# Reading the interface between a minibinder and MraZ

A lone tryptophan, among leucines, a phenylalanine and several basic residues, marks this largely helical site on the target, the transcriptional regulator MraZ from Slackia.

Target sequence: MTALFGEYRHKVDAKGRLTLPSPFRKALTEETQLVVVPSTKNEFLSVYTAEGFETWVDALFEKRGGFNPSDRMHVLARTKLNASAVSSSMDSVGRINLASKQRELAGLDKDVVLIGNTDHFEIWDAKRWDEFQSSIDLDALLFS

Starting 64-residue minibinder: DDESQEEIDRRAARLIRKMERAIKNGPQGINFEMMFEMIEVAEKLKDKKLKRRLEKLYEAYVRQ

Predicted complex (target, then binder):
């Protein structure tokens, strides 16, 4: 998959469908299996390819010495991560579906912001994204 | 990196309180950052009673 970047403002329809911006549509095919997962603090949804999701899960454990299948806490965490993920795909007109439980968990309303993040993209509630951006700007002022 | 046992015990106490509140509030979604911090602390704890309590609480949280 081609690297994804940029910030795009879009809308989620009443059925939970979201039209992807043109650069993201060009990076995907209808045959590309997508995996939608809430961020670790439930602040946004991440969209990975199936391979990208597997890589991301492995990286979470790698930071902690690697996945240990004999550690029950590790096994439960990996099981729950996989259970929280929802499969999706892009349709012929460039839309993906977002499950209602995931939209509720991430606080998504109609207005969203998509952020390309190299090997995946993120979907933020637009108001939350704007608040997040404002806090970053304040931190930047501390370095002037 | 060179975290003392006293610091580890304090982290465990804070995590236990956070997890108890999360369970009391009901199934609101899983905070995986908190789950991974509990895994790290459980590996570092030497107090076996506190470790067992943390592990039981972790399982209760994940199962909701």
């Amino acid at each position: 998959m081609t690297a994804l970047f940029g910030e795009y403002r879009h809308k989620v329809d009443a059925k939970g469908r979201l039209t992807l911006p043109s650069p993201f549509r060009k990076a995907l095919t209808e045959e590309t299996q997508l995996v939608v997962v809430p961020s670790t603090k439930n602040e946004f949804l991440s969209v990975y390819t199936a391979e990208g999701f597997e890589t991301w899960v492995d990286a979470l454990f790698e930071k902690r010495g690697g996945f240990n299948p004999s550690d029950r806490m590790h096994v439960l965490a990996r099981t729950k991560l996989n259970a929280s993920a929802v499969s999706s795909s892009m349709d012929s007109v460039g839309r993906i579906n977002l499950a209602s439980k995931q939209r509720e968990l991430a606080g998504l309303d109609k207005d969203v912001v998509l952020i390309g993040n190299t090997d995946h993209f993120e979907i933020w509630d637009a108001k939350r994204w704007d608040e997040f951006q404002s806090s970053i700007d304040l931190d930047a002022l501390l370095f002037s | 990196d060179d975290e003392s046992q006293e610091e580890i015990d304090r982290r465990a106490a804070r995590l236990i309180r956070k997890m108890e509140r999360a369970i009391k509030n009901g199934p609101q979604g899983i905070n995986f950052e908190m789950m991974f911090e509990m895994i790290e602390v459980a590996e570092k704890l030497k107090d076996k009673k506190l470790k067992r309590r943390l592990e039981k609480l972790y399982e209760a949280y994940v199962r909701q």

All structures and binding outcomes here are computed rather than measured. Every mutation is in the binder, and each mutant is compared with its parent, the best design so far.

## 1. Q28D

In the model, does Q28D tighten or loosen the complex?

Result: Neither; the modelled complex is essentially unchanged, so the parent stays. Glutamine and aspartate at this binder loop position both only graze target Leu105.

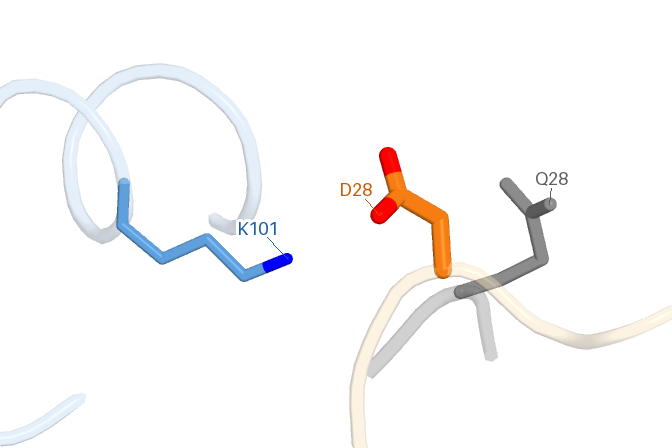
Q28D near target Lys101, with the old side chain gray, the new one orange and the target residue blue. These views use one predicted model apiece and draw its polar contacts as dashes; the text counts only contacts that most of the models share.

## 2. E33L, M38F, E55D, Y58M

Do E33L, M38F, E55D and Y58M make the association less stable?

Result: Yes, predicted association is far less stable, and the set is dropped. In binder helix 2, Leu33 loses the salt bridge to target Lys41, while position 38 remains marginal. In helix 3, Asp55 pairs with target Arg72, but Met58 lacks tyrosine's hydrogen bond to the target Met73 backbone. Binder backbone hydrogen bonds to target Thr40 and Asn42 also disappear. No single mutation can be blamed.

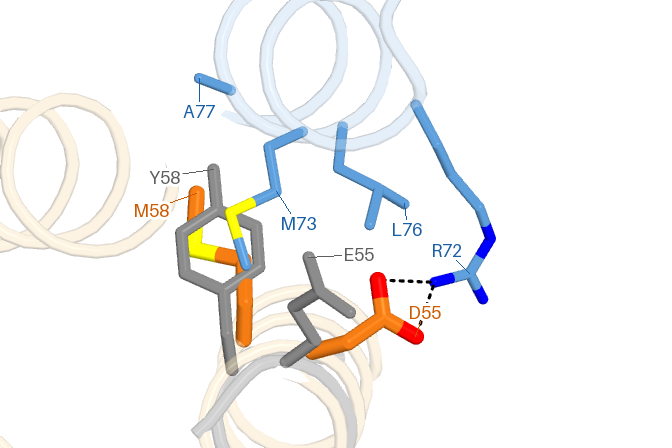
Y58M and E55D with target Arg72, Met73, Leu76 and Ala77.

## 3. E43L

Does E43L tend to improve or spoil binding?

Result: It seems to do neither in the prediction, and is not kept. Leucine removes a negative charge in binder helix 2 near target Asp71 but finds no lasting contact, suggesting that the repulsion costs little.

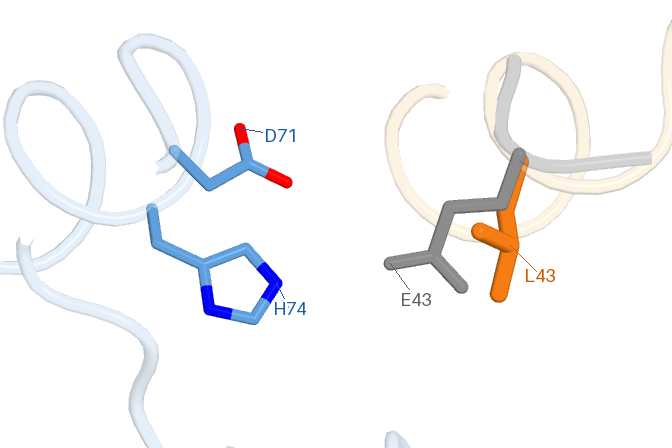
E43L with target Asp71 and His74.

## 4. Y58W

What is the expected binding outcome of Y58W?

Result: Probably diminished binding in the model, so tyrosine stays. Tryptophan still rests against target Met73 and Leu76 and adds Ala77, but loses the hydrogen bond to the Met73 backbone. Binder Phe32 also leaves target Lys80. The larger ring may fit this target helix less comfortably.

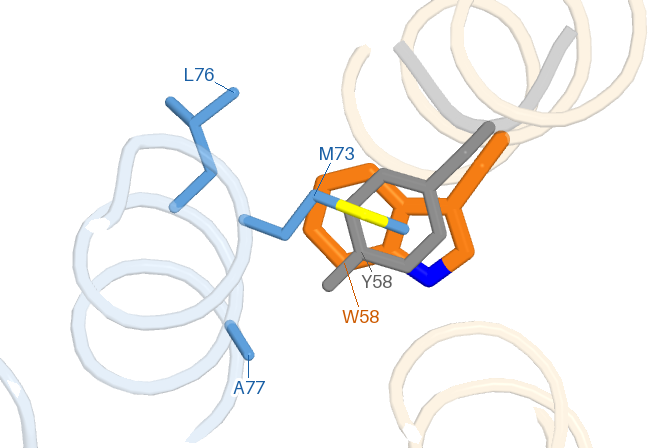
Y58W with target Met73, Leu76 and Ala77.

## 5. Y58R

Does Y58R tighten or loosen the modelled complex?

Result: It greatly loosens the modelled complex and is discarded. The mutant cannot be placed reliably, so its contacts are unknown. A flexible, positive side chain plausibly suits the nonpolar target Met73 and Leu76 poorly, especially near target Arg72.

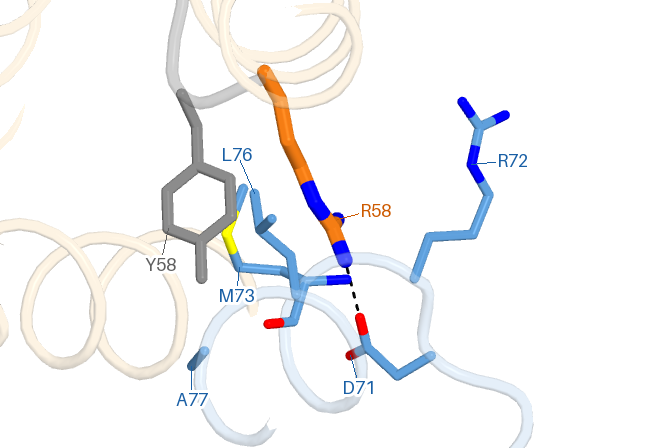
Y58R with target Asp71, Arg72, Met73, Leu76 and Ala77.

## 6. G29M, N31S, L54E, E59W

Do G29M, N31S, L54E and E59W make the association less stable?

Result: Yes, computed stability falls sharply, and the parent stays. In the binder loop, Met29 and Ser31 make little or no contact. In helix 3, Trp59 gives up glutamate's salt bridge to target Arg72 and its packing against Leu76, although binder Glu54 now pairs with that arginine. Binder Tyr58 also loses its hydrogen bond. The individual effects cannot be separated here.

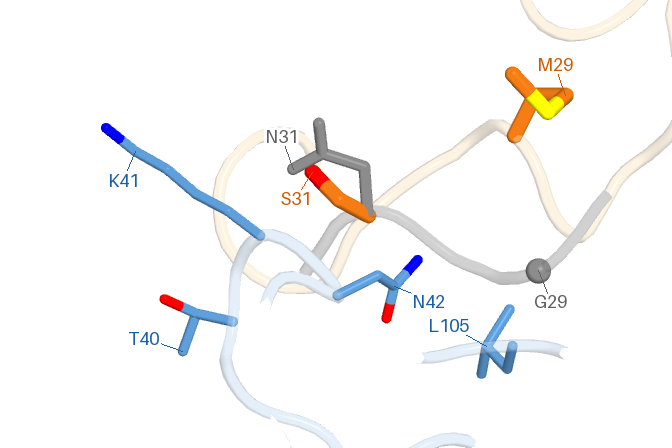
N31S and G29M with target Thr40, Lys41, Asn42 and Leu105.

## 7. I39V

Does I39V tend to improve or spoil binding?

Result: It improves predicted binding, and this mutant becomes the parent. The shorter side chain in binder helix 2 keeps contact with target Met73 and releases His74. Binder Asn31 now meets target Thr40 and Lys41, and binder Phe32 reaches target Val37, though some contacts with target Lys80 go. Trimming a methyl group may let the helix settle toward the target loop.

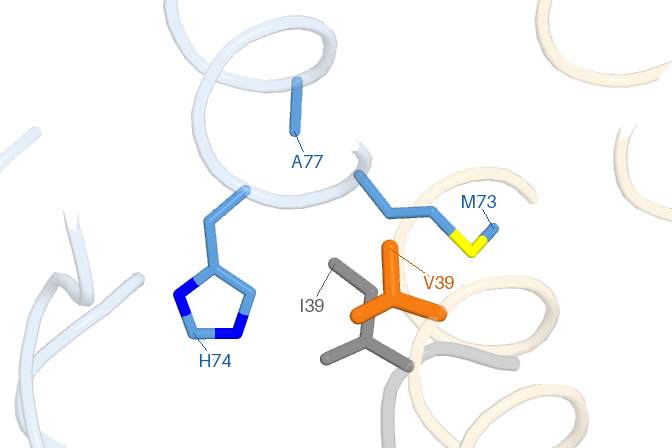
I39V with target Met73, His74 and Ala77.

## 8. Y58R

What is the expected binding outcome of Y58R in the parent carrying Val39?

Result: Greatly diminished binding is expected, so tyrosine stays. Binder Tyr58 lies against target Met73 and Leu76 and hydrogen-bonds to the backbone of Met73 and Ala77. With arginine, again no trustworthy arrangement emerges, consistent with this patch disfavoring positive charge.

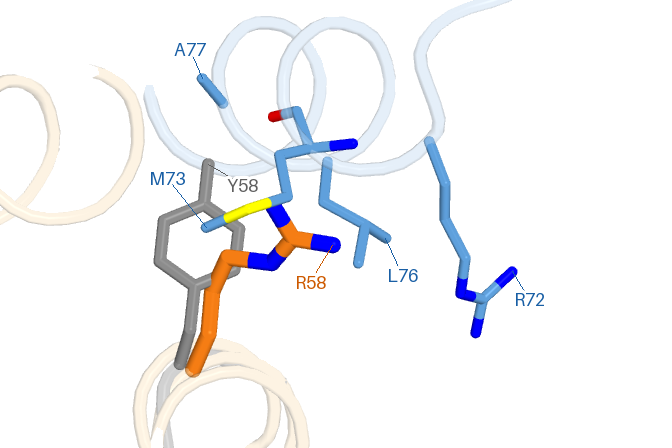
Y58R laid onto the parent's pose, with target Arg72, Met73, Leu76 and Ala77.

## 9. I30R, E43S, Y61Q, Q64V

Do I30R, E43S, Y61Q and Q64V tighten or loosen the modelled complex?

Result: They loosen the modelled complex and are dropped. In binder helix 3, Gln61 loses the packing and backbone hydrogen bond that Tyr61 makes with target Lys80. Binder Arg30 preserves the backbone bond to target Asn42, while binder Ser43 and terminal Val64 offer little or no contact. Binder Met35 also leaves target Leu81. These losses may matter, but no mutation is isolated.

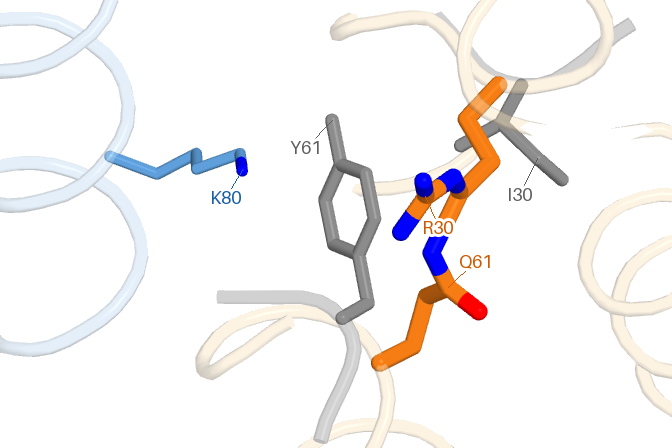
I30R and Y61Q with target Lys80.

## 10. F32H

Does F32H make the association less stable?

Result: Yes, predicted association is much less stable, so phenylalanine stays. From binder helix 2, Phe32 nestles among target Val37, Pro38, Thr40, Trp56, Leu81 and Ser84. Histidine keeps the backbone bond to Thr40 and hydrogen-bonds to Ser84, but packs only against Thr40 and Leu81. A polar bond apparently cannot repay the lost hydrophobic contact.

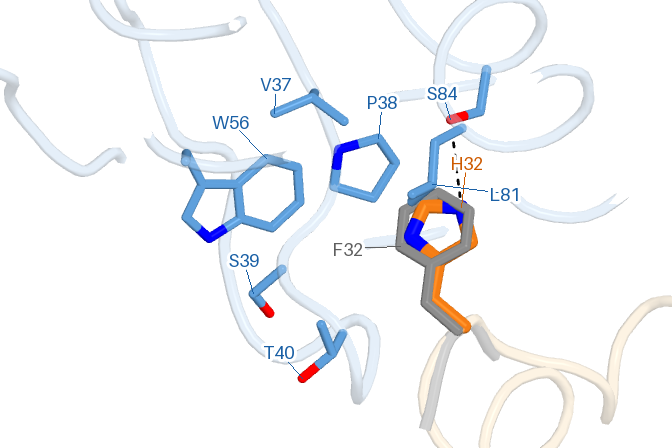
F32H with target Val37, Pro38, Ser39, Thr40, Trp56, Leu81 and Ser84.

## 11. F36L

Does F36L tend to improve or spoil binding?

Result: It badly spoils predicted binding and is discarded. One helical turn from binder Phe32, Phe36 spans target Leu60, Phe61, Arg64, Ala77 and Leu81. Leucine retains only Arg64, and binder Phe32 slips from target Val37 and Pro38. Being hydrophobic seems insufficient without the ring's reach.

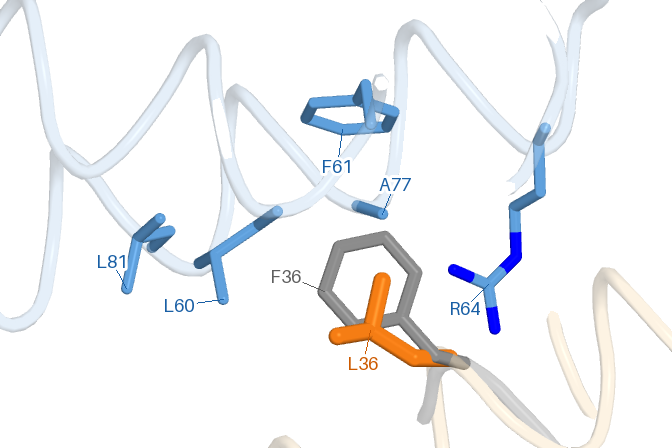
F36L with target Leu60, Phe61, Arg64, Ala77 and Leu81.

## 12. I30F, F32V, E43K, V62E

What is the expected binding outcome of I30F, F32V, E43K and V62E?

Result: Much weaker binding is predicted, and the parent stays. The mutant's placement is too uncertain to read contacts. Shrinking binder Phe32, or putting charge where binder Val62 meets target Leu76 and Lys80, could contribute, but neither is tested alone.

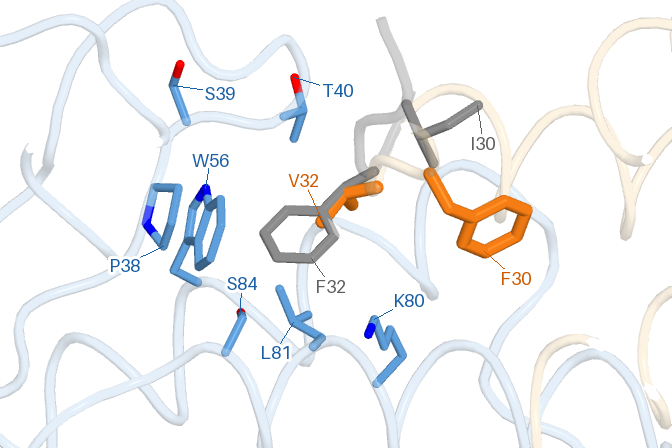
F32V and I30F with target Pro38, Ser39, Thr40, Trp56, Lys80, Leu81 and Ser84.

## 13. N31S

Does N31S tighten or loosen the modelled complex?

Result: Neither; the modelled complex is about as tight, and asparagine stays. Serine in the binder loop keeps contact with target Lys41 but loses Thr40, which binder Glu33 now meets, perhaps compensating.

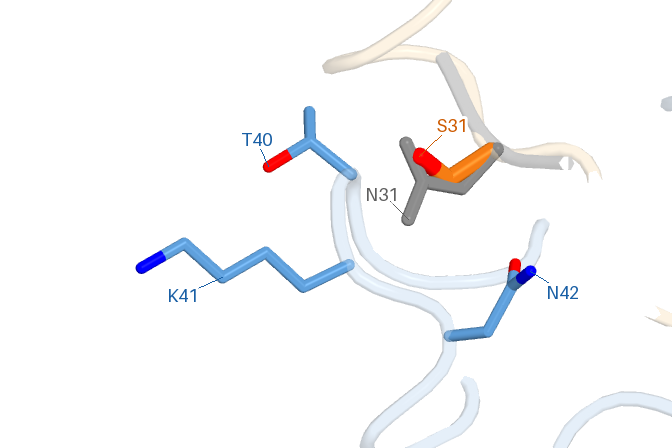
N31S with target Thr40, Lys41 and Asn42.

## 14. G29T, E40D, K56D, Y58F

Do G29T, E40D, K56D and Y58F make the association less stable?

Result: No, predicted association becomes more stable, and all four carry forward. Previously unengaged binder positions form salt bridges: Asp40 in helix 2 with target Arg64, and Asp56 in helix 3 with target Arg72, which binder Glu55 also joins. Binder Phe58 gives up tyrosine's hydrogen bonds but covers target Met73, Leu76 and Ala77. Binder position 29 still has no lasting contact. Better charge matching is a plausible explanation, though no single mutation earns the credit.

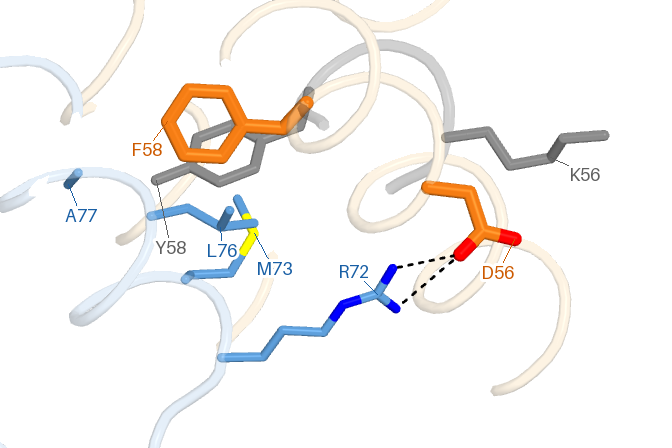
Y58F and K56D with target Arg72, Met73, Leu76 and Ala77.

## 15. Q28D

Does Q28D tend to improve or spoil binding in this parent?

Result: It improves predicted binding and is kept. Where glutamine only brushes target Leu105, aspartate now rests against Leu105 and Lys101, forming a salt bridge with the lysine. The backbone of binder Pro27 hydrogen-bonds to target Lys80, while binder Tyr61 leaves it. Since Q28D is neutral in the starting design, the intervening mutations may have repositioned this loop.

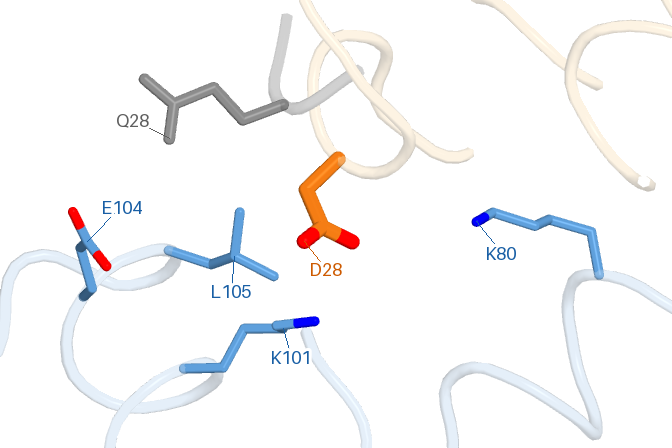
Q28D with target Lys80, Lys101, Glu104 and Leu105.

## 16. K18I

What is the expected binding outcome of K18I?

Result: Probably unchanged binding in the model, so lysine stays. Neither side chain engages the target from binder helix 1, although binder Tyr61 regains contact with target Lys80.

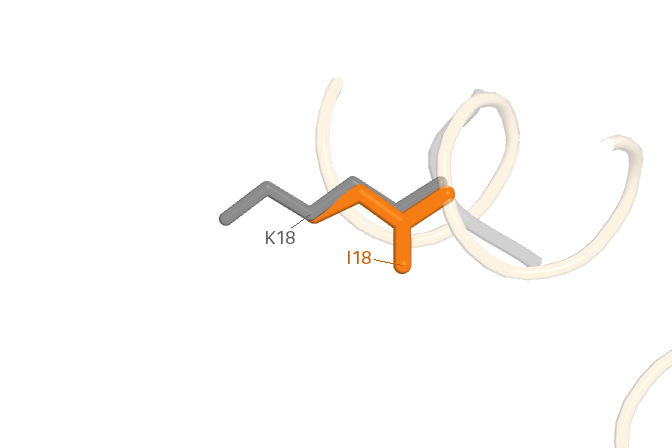
K18I, with no target residue near enough to draw.

## What MraZ wants from a binder

The best design is mutant 15, carrying Q28D, G29T, I39V, E40D, K56D and Y58F. Its interface is confidently modelled, and its predicted binding is far better than the starting design's.

Final sequence: DDESQEEIDRRAARLIRKMERAIKNGPDTINFEMMFEMVDVAEKLKDKKLKRRLEDLFEAYVRQ

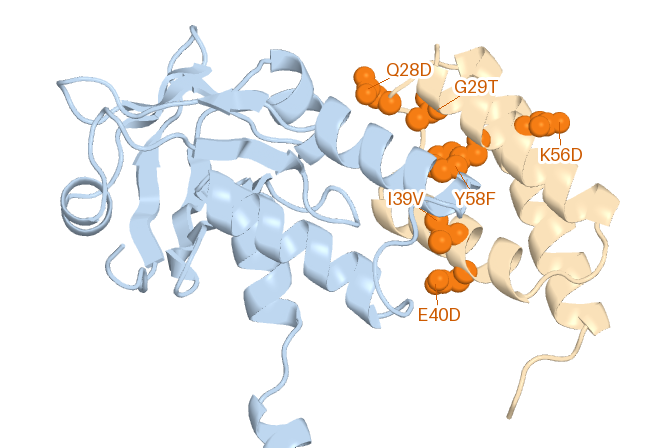
The final complex, with the target pale blue, the binder pale orange and side chains that differ from the start as orange spheres.

The predictions favor a hydrophobic center built on binder Phe32, beside target Trp56, and binder Phe36, against target Leu60 and Phe61. Next to target Met73, they prefer valine to isoleucine at binder position 39, and a tyrosine or phenylalanine ring at 58.

Around that center, the favored design sets acidic side chains against the target's basic ones: binder Asp28 with target Lys101, binder Glu33 with target Lys41, binder Asp40 with target Arg64, and binder Glu55, Asp56 and Glu59 with target Arg72.

The predictions argue against a smaller or more polar side chain at binder position 32, leucine at 36, and arginine or tryptophan at 58. They also caution against gaining a salt bridge or hydrogen bond at the expense of established contacts.